Substitutions in a minibinder against a DUF4911 protein

A phenylalanine on a helix, flanked by leucines and bordered by charged residues, marks this site on the DUF4911 domain-containing protein from Desulfonatronovibrionaceae. All structures and outcomes here come from computer prediction, and none from experiment.

Target sequence: MSFTPLFSRRVYVELERKDIALFKFLLESMDNLAYMSVVDKYRAVVQLVYAPGSEDDLDNFLAAAGREINLKVVYRGALKNEKNF

Starting binder: GVRVYVTLSRRKSRILRRLLRRLPGLRFRARRVRRGIRIYFVISRRQFKRLLRLIRRRGLLGPEINDLRAIAQAWAEAPDGNAEVYVNDPSD

Here is the predicted structure of the unmutated complex.
Amino acid sequence: MSFTPLFSRRVYVELERKDIALFKFLLESMDNLAYMSVVDKYRAVVQLVYAPGSEDDLDNFLAAAGREINLKVVYRGALKNEKNF
Amino acid sequence: GVRVYVTLSRRKSRILRRLLRRLPGLRFRARRVRRGIRIYFVISRRQFKRLLRLIRRRGLLGPEINDLRAIAQAWAEAPDGNAEVYVNDPSD
Repeated sequence: MSFTPLFSRRVYVELERKDIALFKFLLESMDNLAYMSVVDKYRAVVQLVYAPGSEDDLDNFLAAAGREINLKVVYRGALKNEKNF
Repeated sequence: GVRVYVTLSRRKSRILRRLLRRLPGLRFRARRVRRGIRIYFVISRRQFKRLLRLIRRRGLLGPEINDLRAIAQAWAEAPDGNAEVYVNDPSD
């Protein structure tokens, strides 16, 4: 499948449970930055699915949000094999 | 939409009212009460996302974060229906 690795990338973010709803609203206010799914409600881990090329925008968003709420990136999906590295 | 009753200091209420005036279709009432200014409004999801954008542009979620969290949680608890949120944050 020639461009499945270029379809989407994933990052997993741990939050406090009290912040899941607010974080979702903050993310959605950023027009198509990423799609969020809750993957562990007990630990409040969410999956953010984003398009290749949006890493800088997503990282800037996470840094800005992290100044206001307690969040931690706990896993990033494997980097794609990019010819222009 | 979510019905919000918030009691804020005079300074915080002035800031919030200025922001609420920038939200299309939103009307609010404000009155002085013993411990501050009480503001009442009904806010939709779209209006709340816009409010969050405006607040983030100011760079200030800090003291208001608990208030914003409470409002956001109302939709998580009552996604289809009307909900009420009471916020009492009159201190500086």

The 92-residue binder meets that phenylalanine, F25, and its neighbours through helix 2, helix 3 and the loop between them. Every substitution is in the binder, and each mutant is made from the template, the best design so far.

What happens with F48→Y/A72→V, where both original residues touch target F25 and A72 also meets target A21 and L22? The mutant ranks far lower, and the model cannot place it reliably. Valine may crowd a snug spot, although the tyrosine hydroxyl could also be responsible.

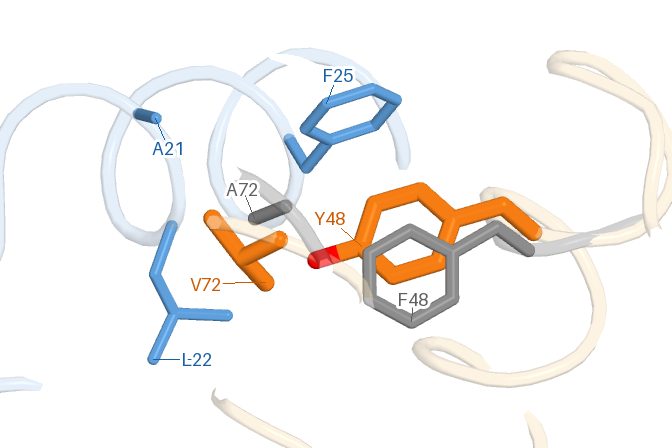
A72→V and F48→Y overlaid on the template's pose, with old side chains gray, new ones orange and target A21, L22 and F25 blue. The close-ups each come from a single predicted structure, whose polar contacts are dashed; the description keeps to bonds found in a majority of the models.

Binder K49 lies against target F25 and S29 and forms a salt bridge with E28, while binder R56 touches target L26 and F61. How does K49→R/R56→M fare? It is predicted to be neutral, so the template stays. R49 preserves the charge and contacts of lysine, and M56 additionally reaches target A64 and A65, without a net gain.

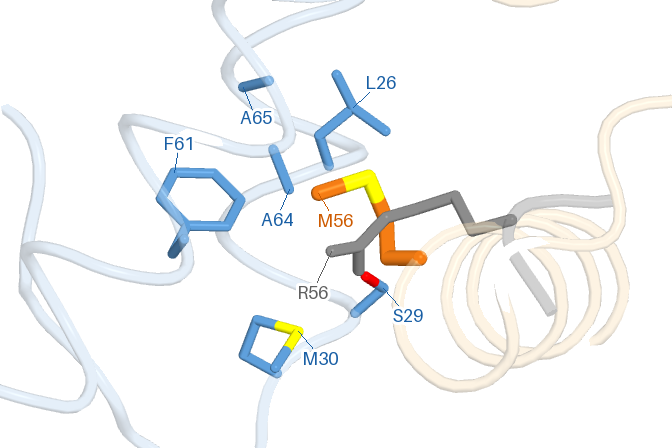
R56→M near target L26, F61, A64 and A65.

What about R69→E/A72→L, given that R69 pairs with target D19 beside K18, and A72 faces target A21, L22 and F25? The pair is expected to reduce affinity sharply, and no dependable complex emerges. Glutamate could repel target D19, and leucine may be too large for the alanine's space.

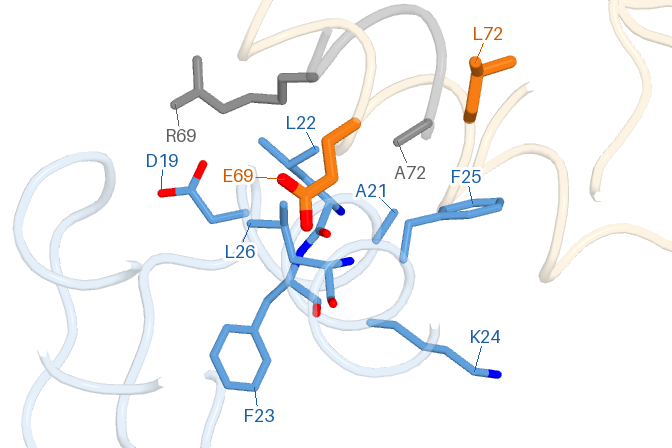
R69→E and A72→L overlaid on the template's pose, near target D19, A21, L22 and F25.

Binder L52 rests on target L22, F25 and L26, and binder I65 on target L22 and I69. What does L52→Y/I65→L do? It underperforms badly in silico, leaving the binding geometry uncertain. A large ring with a polar tip may fit this greasy patch poorly, but the reshaped side chain at 65 could contribute.

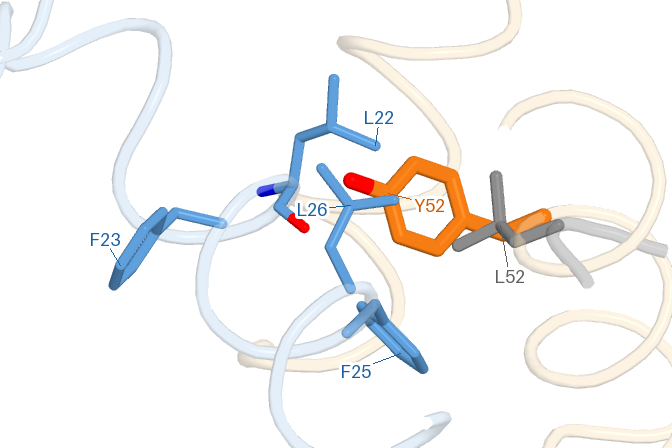
L52→Y superimposed on the template's pose beside target L22, F25 and L26.

How does Y5→W/R56→M compare, with Y5 on a strand lacking steady target contact and R56 against target L26 and F61? This mutant ranks higher and becomes the template. W5 makes no lasting contact, while M56 again extends to target A64 and A65. Methionine plausibly suits this nonpolar patch, yet it was neutral alongside K49→R, so neither substitution earns sole credit.

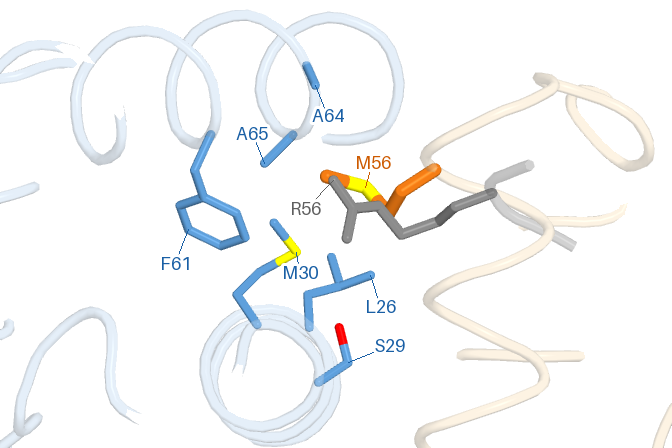
R56→M beside target L26, M30, F61, A64 and A65.

Binder R45, L52 and A72 all touch target F25. What follows from R45→A/L52→F/A72→K? By the model, this mutant is far less likely to bind, and it has no trustworthy placement. Extra bulk at 52 and a long, charged chain at 72 are both plausible causes.

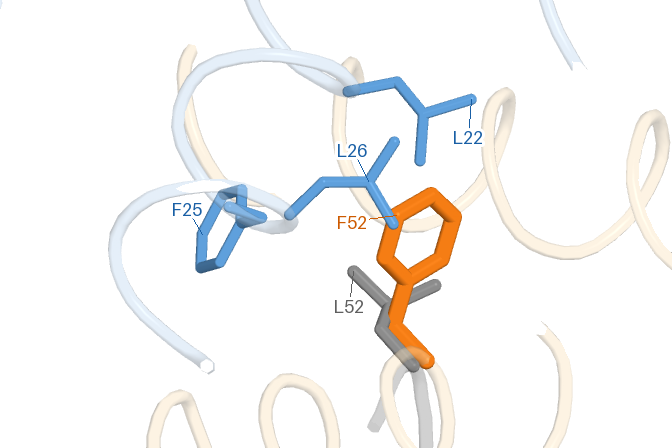
L52→F overlaid on the template's pose, with target L22, F25 and L26.

What is the effect of D67→A/W75→Y/E84→D, where only W75 steadily touches the target, at F25? The combination is expected to enhance affinity and is carried forward. Y75 keeps an aromatic ring on target F25, and binder L61 gains contact with target L26 and E68. The smaller ring may settle better, or alanine may stabilize helix 3; their contributions cannot be separated.

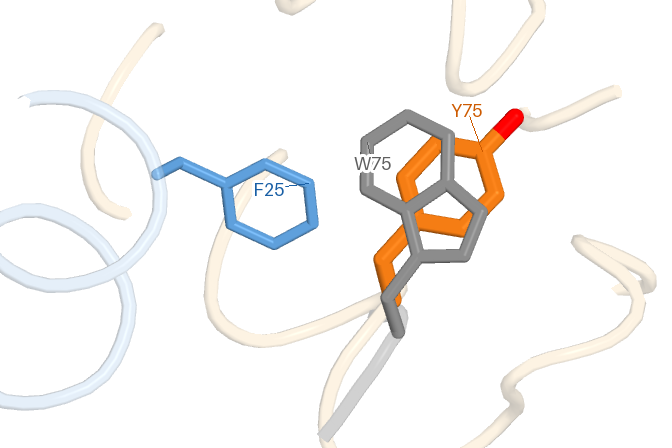
W75→Y next to target F25.

Binder F48 sits against target F25, and the loop's L61 against target L26 and E68. Where does F48→H/L61→D rank? It ranks lower. H48 still meets target F25, but D61 only grazes target E68, and binder K49 switches its salt bridge from target E28 to D31. Aspartate probably sacrifices nonpolar packing while bringing like charges together.

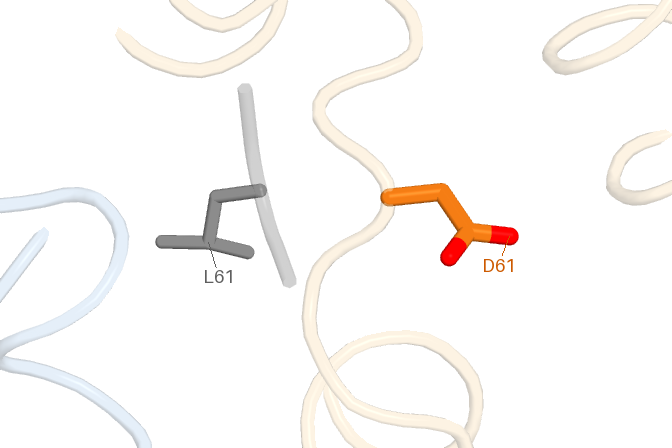
L61→D, with the template overlaid on the mutant's pose and no target residue near enough to draw.

Binder F48 touches target F25, R53 bonds to the target's S29 backbone and D31, and I65 contacts target L22 and E68. What does F48→M/R53→N/I65→Y bring? The set is predicted to be deleterious. M48 retains its contact, but N53 merely brushes target S29 and M30. Y65 hydrogen-bonds to target D19, which loses its salt bridge with binder R69. The lost charge pairs may outweigh the new bond.

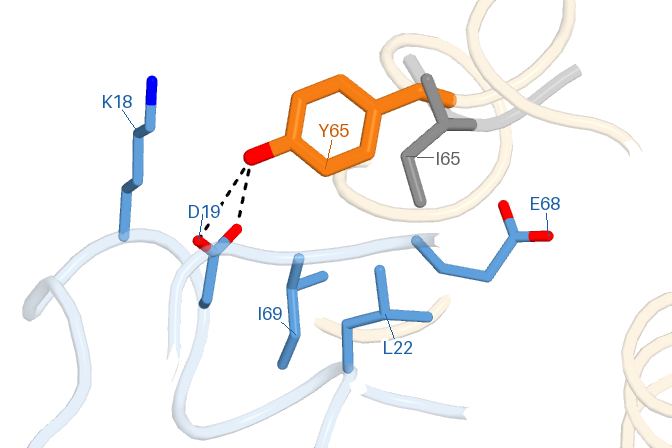
I65→Y among target K18, D19, L22, E68 and I69.

With F48 on target F25 and M56 on target L26, M30 and F61, how does F48→L/M56→R perform? It underperforms by a wide margin in silico. Both positions keep their partners, so contacts alone do not explain the drop. Returning a charge to a nonpolar patch is one possible cost.

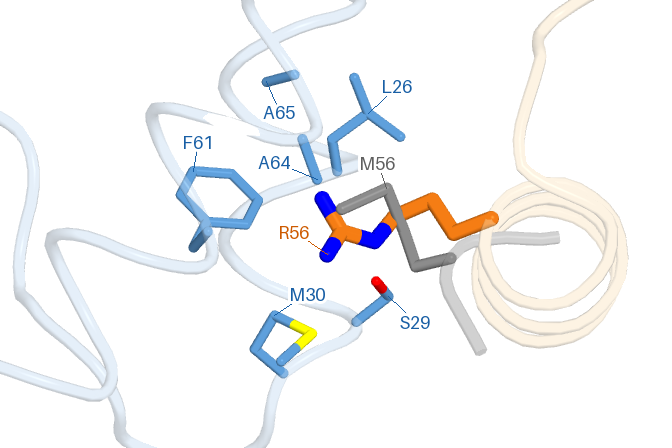
M56→R near target L26, M30 and F61.

Neither the binder's own L26 nor its E64, both in loops, steadily touches the target. What comes of L26→V/E64→F? The pair is predicted to be beneficial and joins the template. The new residues also lack steady contacts, though binder M56 now reaches target A64 and binder L68 meets target L22. The effect may be indirect, perhaps through loop shape.

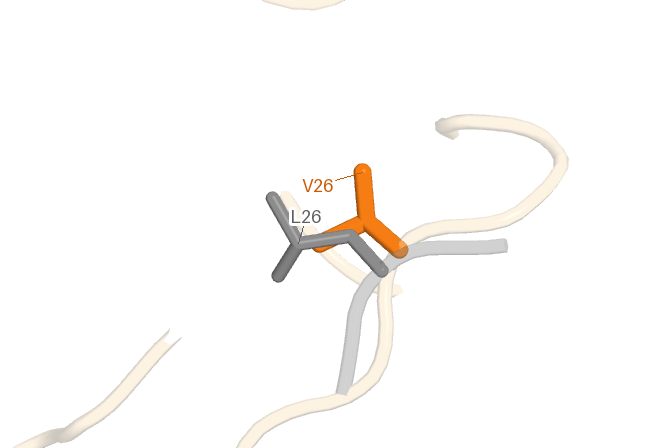
Binder L26→V, with no target residue close enough to show.

What happens under R45→V/A76→L, where R45 contacts target F25 and A76 only skims target A21? The mutant ranks about level and is not kept. V45 still touches target F25, and L76 rests more fully on target A21. Arginine seems dispensable at 45, and added contact need not improve a design.

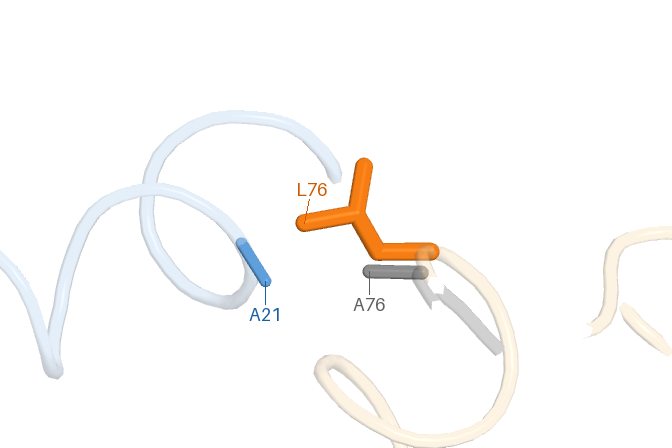
A76→L beside target A21.

Binder L61 leans on target L26 and E68, while G62 and Q73 lightly touch target E68 and A21, respectively. How does L61→K/G62→K/Q73→V fare? By the model, it is less likely to bind. K62 lies against target E68 and V73 remains peripheral, but K61 has no steady partner. Losing the leucine's packing is a likely cost.

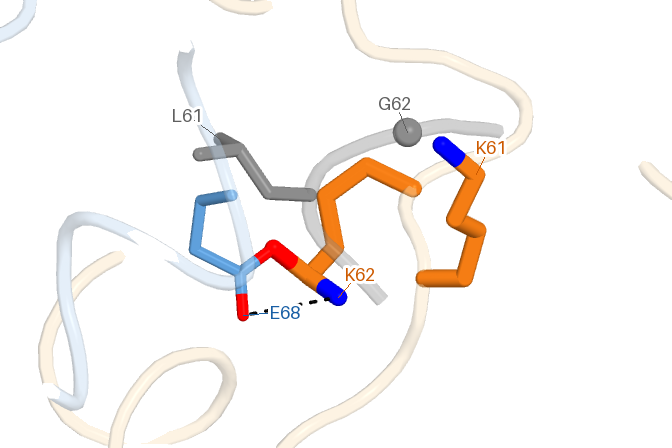
L61→K and G62→K near target E68, with the template overlaid on the mutant's pose.

What about F48→S/L61→K, which alters contacts with target F25 and with target L26 and E68, respectively? It is expected to reduce affinity greatly. S48 still touches target F25 and K61 forms a salt bridge with target E68, but binder M56 loses target F61 and A64, and binder L68 loses target L22. The charge pair apparently cannot replace the hydrophobic packing.

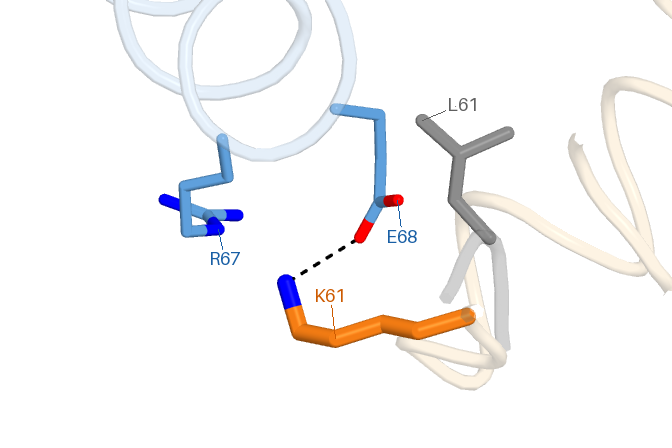
L61→K near target R67 and E68, with the template superimposed on the mutant's pose.

Binder L52 now nestles against target F25 and L26, and Q73 just reaches target A21. What does L52→Y/Q73→D do? It is predicted to be strongly deleterious, with no reliable arrangement of the complex. Every mutant with a ring at 52 has fared similarly, which suggests crowding, although each carries other substitutions.

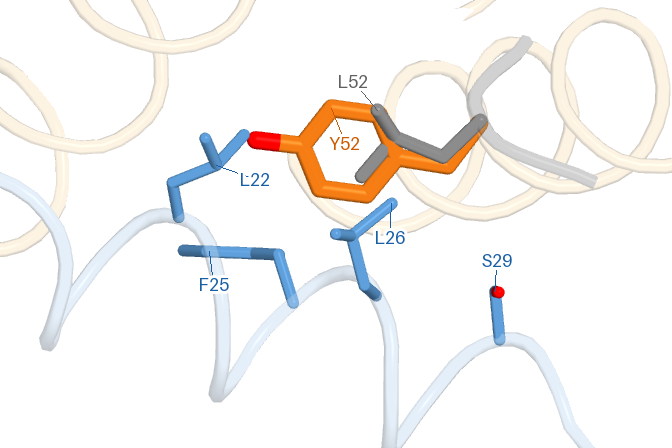
L52→Y overlaid on the template's pose, near target L22, F25, L26 and S29.

How does F48→L/Y75→W compare, when both original rings touch target F25? It is predicted to be neutral, and the template is unchanged. Both replacements keep that contact. Leucine thus seems tolerable at 48, which points toward arginine as the larger liability in F48→L/M56→R.

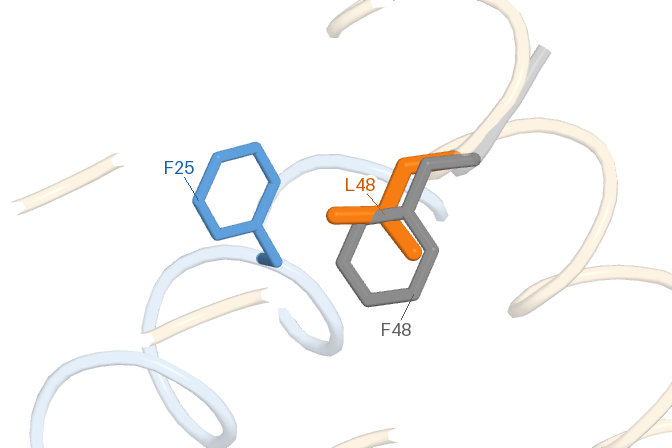
F48→L beside target F25.

Binder R45 touches target F25, M56 covers target L26, F61 and A64, and A72 faces target A21, L22 and F25. Where does R45→A/M56→K/A72→Y rank? It ranks far lower, and the model finds no convincing placement. Charge at 56 and bulk at 72 are both suspects, and a cost from alanine at 45 cannot be excluded.

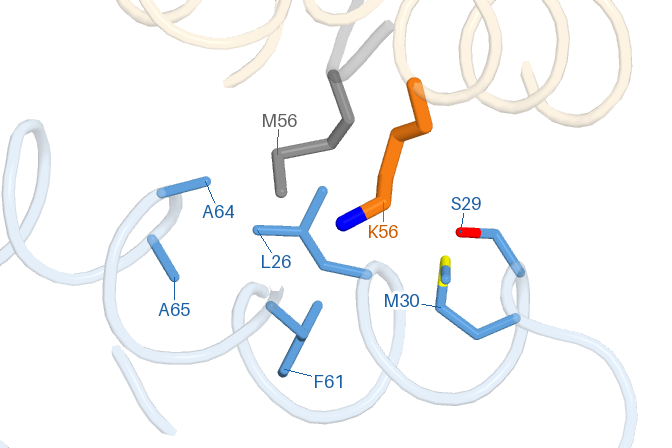
M56→K with target L26, M30, F61 and A64.

The best design overall carries Y5→W/L26→V/R56→M/E64→F/D67→A/W75→Y/E84→D. It far outperforms the starting binder in silico, and its interface is predicted with confidence.

Final binder: GVRVWVTLSRRKSRILRRLLRRLPGVRFRARRVRRGIRIYFVISRRQFKRLLRLIMRRGLLGPFINALRAIAQAYAEAPDGNADVYVNDPSD

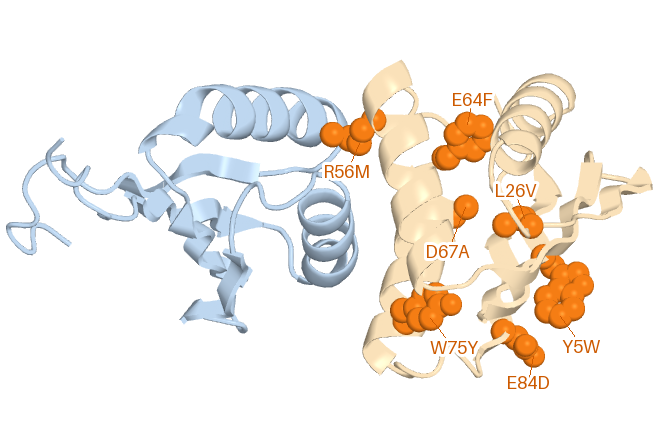
The final complex, with the target pale blue, the binder pale orange and side chains that differ from the start as orange spheres.

The predictions favor a close, mostly nonpolar fit around target L22, F25 and L26, although each positional preference is inferred from combined substitutions. On the binder, that means phenylalanine or perhaps leucine at 48, leucine at 52, alanine at 72 and an aromatic ring at 75. Methionine at 56 extends the packing to target F61 and A64, while leucine at 61 links the loop to target L26 and E68.

Around this core, the favored designs pair binder K49, R53 and R69 with target E28, D31 and D19, respectively, and keep isoleucine at 65. Arginine at 49, valine at 45 and leucine at 76 appear tolerated. The predictions argue against rings at 52, anything larger than alanine at 72, polar residues at 48, charges at 56 or 61, and giving up the arginines at 53 and 69.